# A nanobody against a pyridoxamine 5'-phosphate oxidase family protein

The surface covered by this nanobody comprised a helix, a short loop and neighbouring strands, with hydrophobic side chains lying among charged and polar ones. It belonged to a pyridoxamine 5'-phosphate oxidase family protein from Actinomycetota, possibly represented here by a single domain. All structures and effects on binding described below came from computational prediction, not from experiment.

Target sequence: MATDRNGLTVLTVDECLRLLTSHVPRVGRIAFVPDGRPVILPVNYLFHEGSVVFRSDPGSKMAAASACEHVAFEVDAIDPTWEEGWSVLVQGRGEQVTDPEELEHLEALPLRPWAPGAKAAYVRISSTQISGRRIE

Starting nanobody sequence: EVQLQASGGGLVQAGGSLRLSCAASRSLSDLLYAGWYRQAPGKQRELVASITNDGTTNYPDSVKGRFAISRDNAENTVYLQMNSLKPEDTAVYYCNTLFSLSRSFWGQGTQVTVSS

Predicted starting complex, target first:
């Protein structure tokens, strides 16, 4: 097992992909910098075909991630008793899903919006780097 | 869009070897992940080998020491060398890739049949 310079076990990309796909509850956080101020928001997500996908209301702060060149997504599971667990980070680019056939497929998936809203936009983060750590 | 061409399957006797190839329609320079999966009839698709952009490989215990994944950037191809094949390795084998800023893509399956 490889470790980083802080001594944490480095997860392989394969392990990160498995966690992104199988972990429940599927709640993570997105981070981005619209207009020079960092924003972190919780999202219900799915990891679909190599991308993190979530829903938002058009025009919301969360939807602004779809215009950001640099977006991060993080999900973790931590046992506070022994500080054991894992975290996964996806770095990439945000974009709104606009293709009608792709939207039809996504609408069939069990992906709920974080907050209730009328017509939800689908946003994905296309990955440039996927990394993770184990805390033991 | 990335197209993946998987080939190299076939019929082989137990104890034999095969090499599968997954040729990509684009340079592997942006490859974040490649994996080989297999699916036998009535079973779920399972990972049998993976390689990441830093060259790290991973294998489940069922094939560790017998299978080796590699990449050839000059040929834009990911390989799976399968040695000491057993009848239980019989399955359709699929390659899967994830390139930077792209969706993941799957190749067409290639049948591997291992006779006793």
């Amino acid at each position: 097992m490889a470790t980083d310079r802080n001594g944490l076990t480095v997860l392989t990309v394969d392990e990160c992909l498995r966690l992104l796909t199988s972990h429940v509850p599927r709640v993570g956080r997105i981070a981005f910098v619209p207009d020079g101020r960092p924003v972190i928001l919780p999202v219900n997500y799915l990891f679909h075909e190599g991308s993190v996908v979530f829903r938002s209301d058009p025009g919301s702060k969360m939807a602004a991630a779809s215009a950001c060149e640099h977006v991060a997504f993080e999900v973790d599971a931590i046992d506070p008793t022994w500080e054991e667990g894992w975290s996964v980070l996806v770095q990439g680019r945000g974009e709104q899903v606009t293709d009608p056939e792709e939207l039809e497929h996504l609408e069939a998936l069990p992906l709920r919006p974080w907050a209730p809203g009328a017509k939800a936009a689908y946003v994905r983060i296309s990955s440039t780097q996927i990394s993770g750590r184990r805390i033991e | 869009e990335v197209q993946l061409q998987a080939s190299g399957g076939g019929l082989v006797q137990a104890g034999g070897s095969l090499r599968l190839s997954c040729a990509a329609s684009r340079s592997l320079s942006d490859l974040l992940y490649a994996g080989w999966y297999r699916q036998a009839p009535g079973k779920q698709r399972e990972l049998v080998a993976s390689i990441t952009n830093d060259g790290t490989t991973n294998y489940p215990d069922s094939v560790k020491g017998r299978f080796a994944i590699s990449r050839d950037n000059a040929e834009n191809t990911v390989y799976l060398q399968m040695n000491s094949l057993k009848p239980e390795d019989t399955a359709v084998y699929y390659c899967n890739t994830l390139f930077s800023l792209s969706r993941s893509f799957w190749g067409q399956g290639t049948q591997v049949t291992v006779s006793s």

Residues are numbered sequentially along each chain, without an antibody numbering scheme. Each variant was built from and compared with the incumbent, the best design up to that point.

## The helix and the adjacent loop

The mutation S to D at position 50, in the nanobody's CDR2, was predicted to destabilize the complex. Serine had only grazed the target's D14, and the aspartate variant could not be placed with confidence. Repulsion between two carboxylates was a plausible cause. The starting design remained the incumbent.

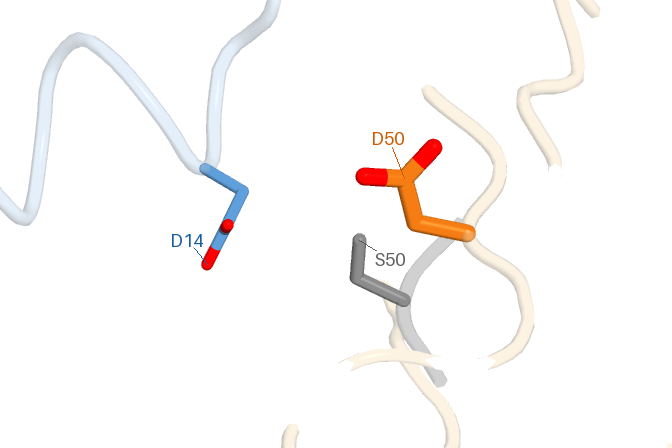
S to D at position 50 near the target's D14, with the old side chain gray, the new one orange and target residues blue. These views use one predicted model apiece and draw its polar contacts as dashes; some don't hold up in repeat predictions, and the text doesn't count them.

For S to M at position 104, in CDR3, the predicted effect was positive. Methionine gave up serine's additional hydrogen bond to the backbone of the target's E49, but kept the backbone-to-backbone bond and the packing there. It also reached L17 on the target helix, suggesting a benefit from a longer, nonpolar side chain. This variant became the incumbent.

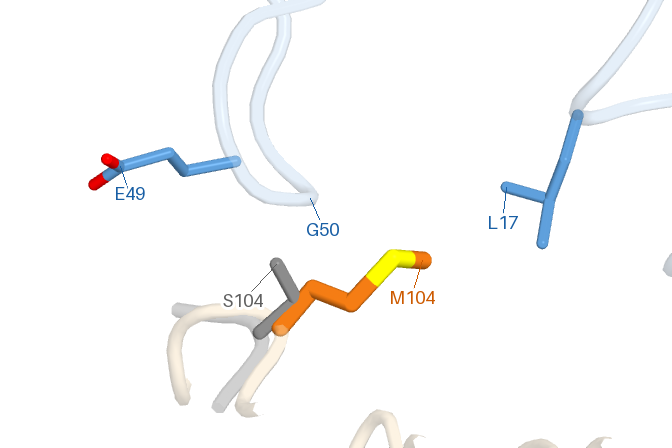
S to M at position 104, with the target's L17, E49 and G50.

## The strand around T128 and the nearby helix

Changing S to R at position 100, in CDR3, left predicted stability about the same. Serine had brushed the target's S127 and T128, whereas arginine packed against T128 and hydrogen-bonded to its backbone. The nanobody's R103 also gained a salt bridge to the target's E102. These extra contacts brought no evident advantage, and serine was retained.

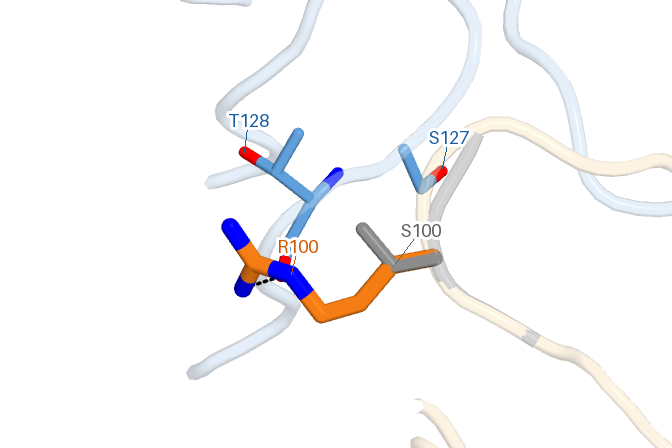
S to R at position 100, with the target's S127 and T128.

Together, Y to S at position 33, in CDR1, and S to T at position 100 were predicted to destabilize the complex greatly. Tyrosine had lain across the target's V13, D14 and L17, while S100 made only glancing contact. The variant yielded no reliable binding arrangement and was discarded. Losing the broad aromatic ring was the likelier cause, although neither mutation was tested alone.

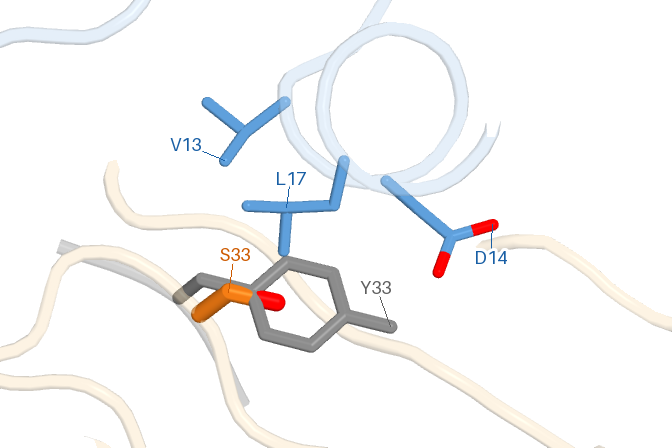
Y to S at position 33, with the target's V13, D14 and L17.

The mutation L to F at position 101, in CDR3, had a strongly negative predicted effect. Leucine had packed against the target's R93, S126 and T128 while forming a backbone hydrogen bond with S127. With phenylalanine the nanobody's placement became uncertain, perhaps because the rigid ring was too bulky for this space. Leucine stayed.

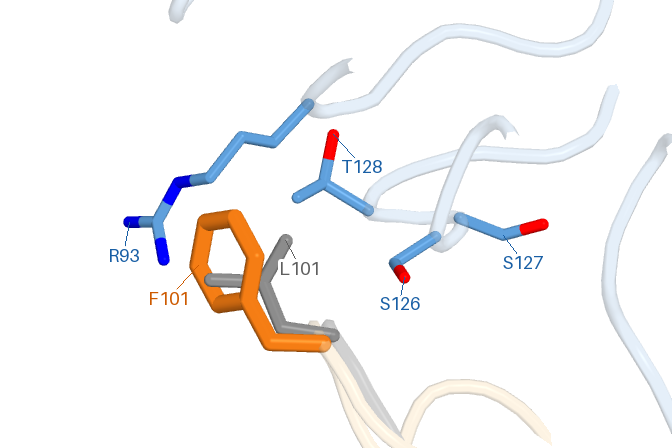
L to F at position 101, with the target's R93, S126, S127 and T128.

Replacing L with I at position 32, in CDR1, was predicted to stabilize the complex. Both isomers packed against the target's S127 and T128, so the contacts did not explain the gain. Branching closer to the backbone may have improved the local fit. I32 joined M104 in the incumbent.

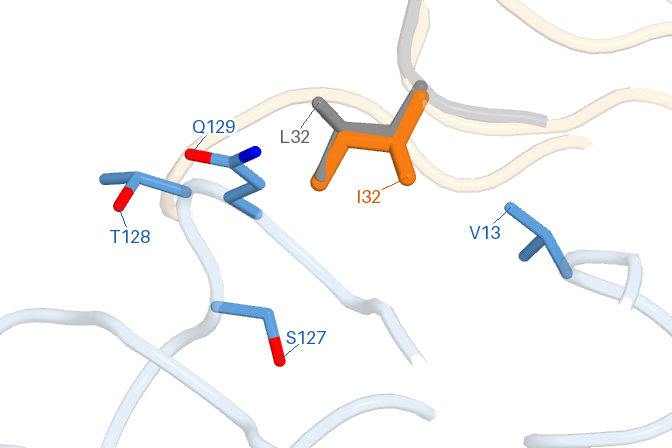
L to I at position 32, with the target's V13, S127, T128 and Q129.

For L to T at position 101, the predicted effect was strongly negative. Threonine preserved the backbone bond to the target's S127 and the packing against R93, but lost contact with S126 and T128. The shorter, more polar side chain probably left the site underfilled, and it was not kept.

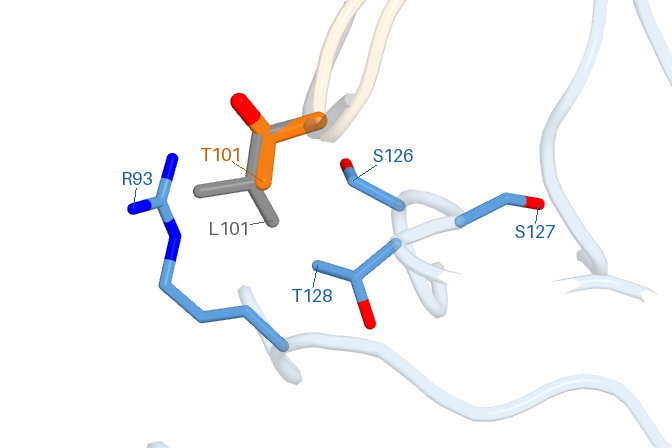
L to T at position 101, with the target's R93, S126, S127 and T128.

## Where CDR2 and CDR3 met the target

The mutation L to A at position 98, in CDR3, was predicted to destabilize the complex severely. Leucine had rested against the target's G50, and the alanine variant had no trustworthy pose. Because glycine lacks a side chain, its neighbour across an interface must supply the volume, which a methyl group probably could not do. The incumbent stood.

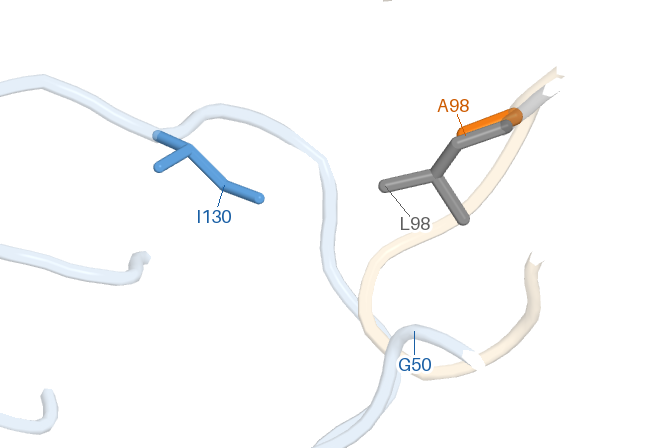
L to A at position 98, with the variant laid onto the earlier design's pose beside the target's G50 and I130.

Combining T to D at position 56, in CDR2, with L to I at position 101 had a large negative predicted effect. Neither residue at position 56 touched the target consistently. Isoleucine kept leucine's contacts with the target's R93, S127 and T128 but lost S126, and the nanobody's S50 no longer packed against the target's D14. A poorer fit at position 101 was plausible, though the pairing prevented firm attribution. Both mutations were dropped.

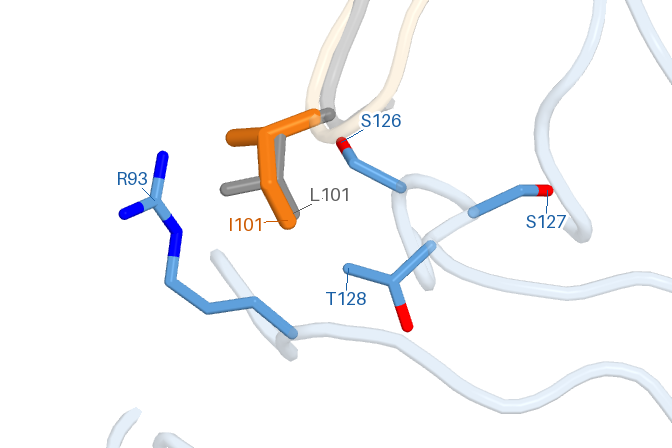
L to I at position 101, with the target's R93, S126, S127 and T128.

The pair T to D at position 52, in CDR2, and R to K at position 103, in CDR3, was predicted to stabilize the complex. Aspartate kept threonine's packing against the target's V13 and added a hydrogen bond to its backbone. Carboxylates generally suit the free amide groups at the start of a helix, where V13 lay. Meanwhile, lysine formed a salt bridge with the target's E49, whereas arginine had paired with E102. Both mutations entered the incumbent.

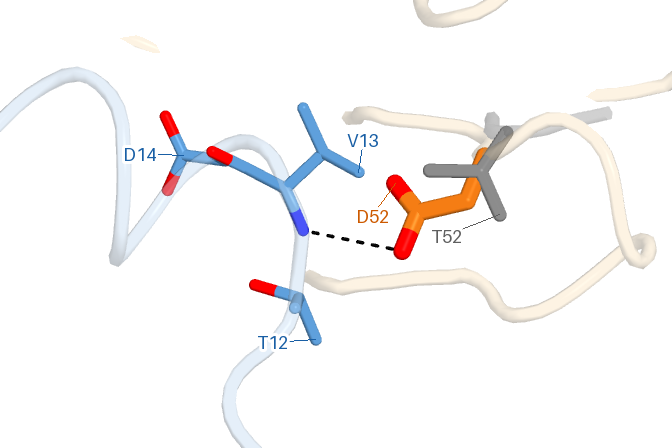
T to D at position 52, with the target's T12, V13 and D14.

Reverting K to R at position 103 had an essentially neutral predicted effect. Arginine now also paired with the target's E49, although the nanobody's N58 and M104 lost their packing against the target's T12 and L17, respectively. Since either basic residue served, the preceding gain probably came mainly from D52. Lysine remained in place.

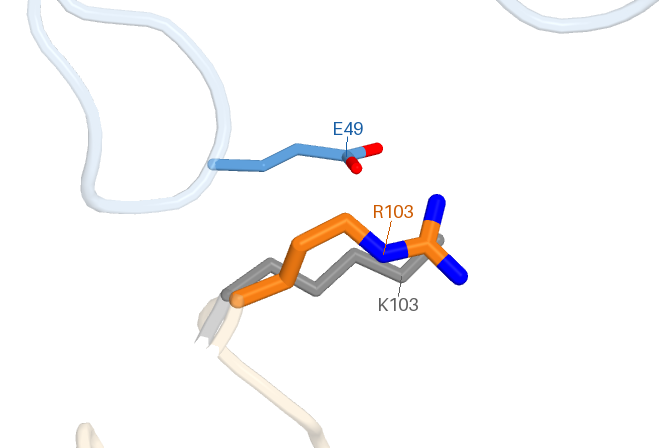
K to R at position 103, with the target's E49.

## CDR3 along the strands

With S to Q at position 100, predicted stability was little changed. Glutamine turned serine's light touch on the target's S127 and T128 into packing against T128. As with arginine, the closer contact did not displace the incumbent.

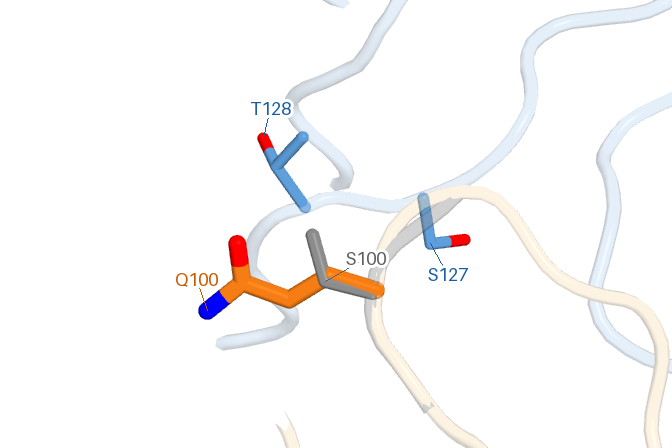
S to Q at position 100, with the target's S127 and T128.

The mutation L to D at position 101 was predicted to destabilize the complex. Aspartate kept the backbone bond to the target's S127 and formed a salt bridge with R93, but gave up leucine's packing. The nanobody's N58 and M104 also lost contact with the target's T12 and L17. Charge pairing may have softened the loss relative to threonine, yet apparently could not replace a well-fitted hydrophobic group. Leucine was kept.

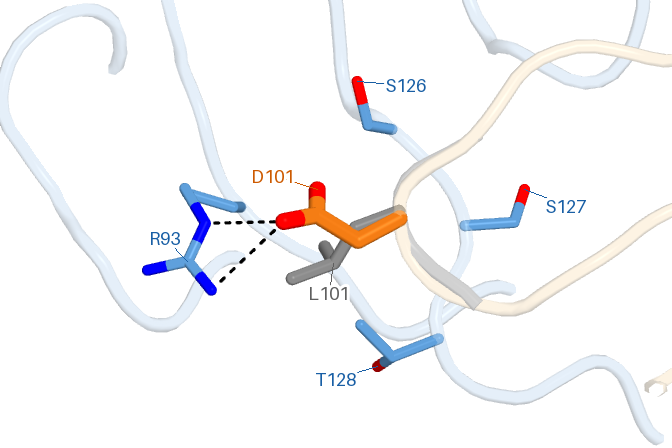
L to D at position 101, with the target's R93, S126, S127 and T128.

Changing S to H at position 102, in CDR3, made no appreciable difference to predicted stability. Serine had just reached the target's S51, and histidine made no persistent contact. This side chain seemed peripheral, and serine stayed.

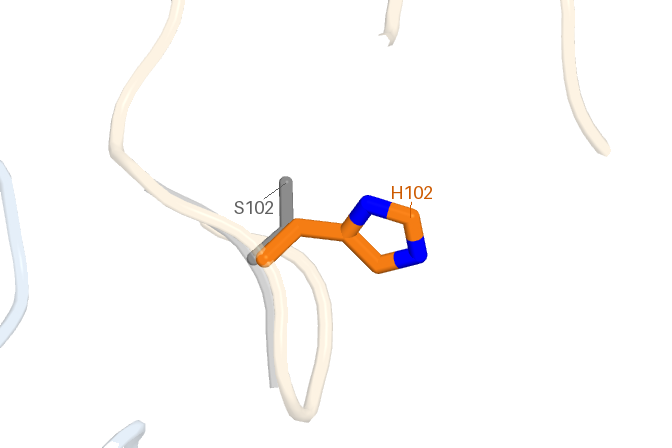
S to H at position 102, with no target residue close enough to be drawn.

For L to F at position 98, the predicted effect was negative. Phenylalanine extended leucine's contact with the target's G50 to L17, F47, S127 and I130, so lost contacts at this position did not account for the result. The ring may have crowded the site. With alanine also disfavored, an intermediate size seemed preferable, and leucine remained.

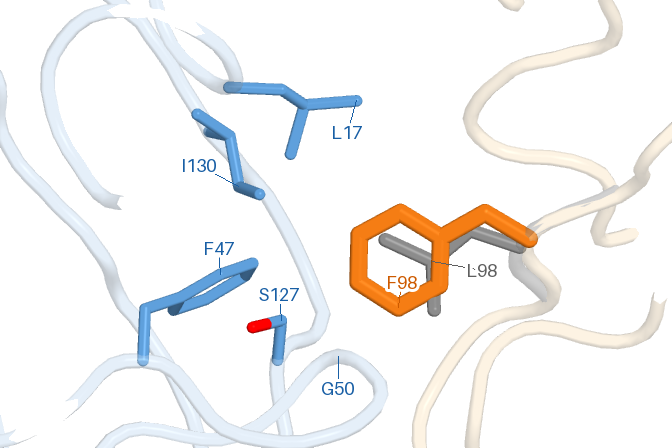
L to F at position 98, with the target's L17, F47, G50, S127 and I130.

The mutation S to K at position 100 was about neutral for predicted stability and was not adopted. Lysine packed against the target's T128, which serine had only skimmed. The similar outcomes for arginine, glutamine and lysine suggested a position tolerant of long polar side chains.

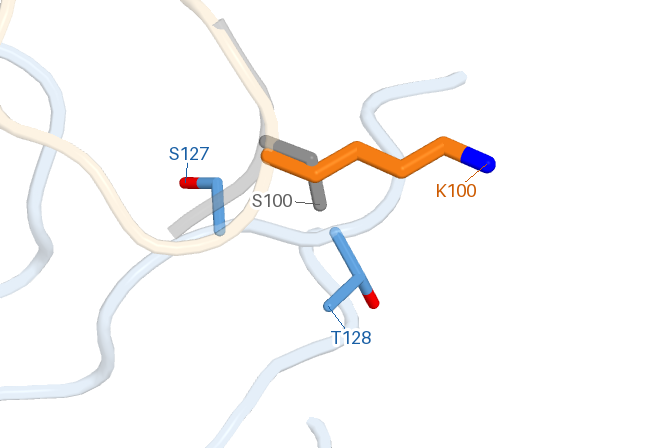
S to K at position 100, with the target's S127 and T128.

The combination of I to T at position 32 and L to I at position 101 was predicted to destabilize the complex greatly. Threonine lost isoleucine's packing against the target's S127 and T128, only brushing V13 and T128. I101 contacted the same target residues as leucine had. Reduced packing at position 32 offered one explanation, but I101 had appeared in another strongly disfavored pair, so either mutation could have contributed. Neither was retained.

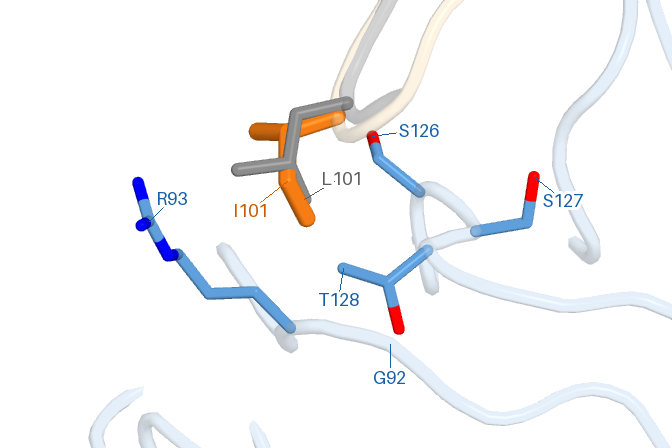
L to I at position 101, with the target's G92, R93, S126, S127 and T128.

## The complex as a whole

The best design carried I32, D52, K103 and M104 in place of the starting residues. Its predicted effect relative to the starting nanobody was strongly positive, and its interface was modelled with confidence.

Final nanobody sequence: EVQLQASGGGLVQAGGSLRLSCAASRSLSDLIYAGWYRQAPGKQRELVASIDNDGTTNYPDSVKGRFAISRDNAENTVYLQMNSLKPEDTAVYYCNTLFSLSKMFWGQGTQVTVSS

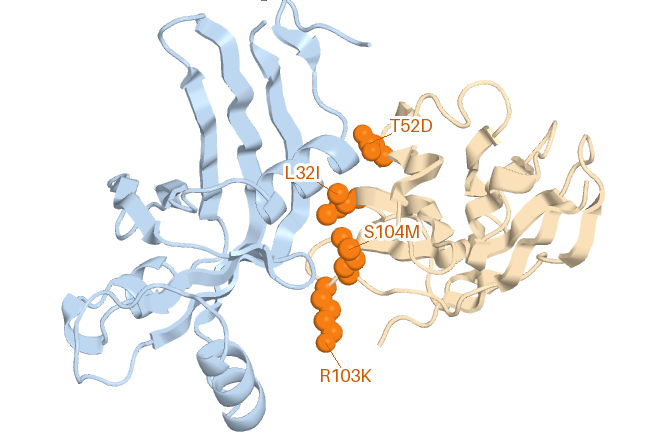
The final complex, with the target pale blue, the nanobody pale orange and side chains that differ from the start shown as orange spheres.

The predictions favored closely fitted hydrophobic side chains: leucine at nanobody position 101 against the target's R93, S126 and T128, leucine at 98 against G50, and isoleucine at 32 against S127 and T128. They also favored methionine at 104 near the target's L17 and, less certainly, keeping tyrosine at 33 across the helix.

Among polar contacts, the favored designs had aspartate at nanobody position 52 bonded to the target's V13 backbone, and lysine or arginine at 103 paired with E49. Backbone bonds joined nanobody positions 101 and 104 to the target's S127 and E49, while positions 100 and 102 tolerated the mutations tested singly. The predictions argued against aspartate at 50 near the target's D14, alanine or phenylalanine at 98, and aromatic or short polar residues at 101, where isoleucine was also suspect.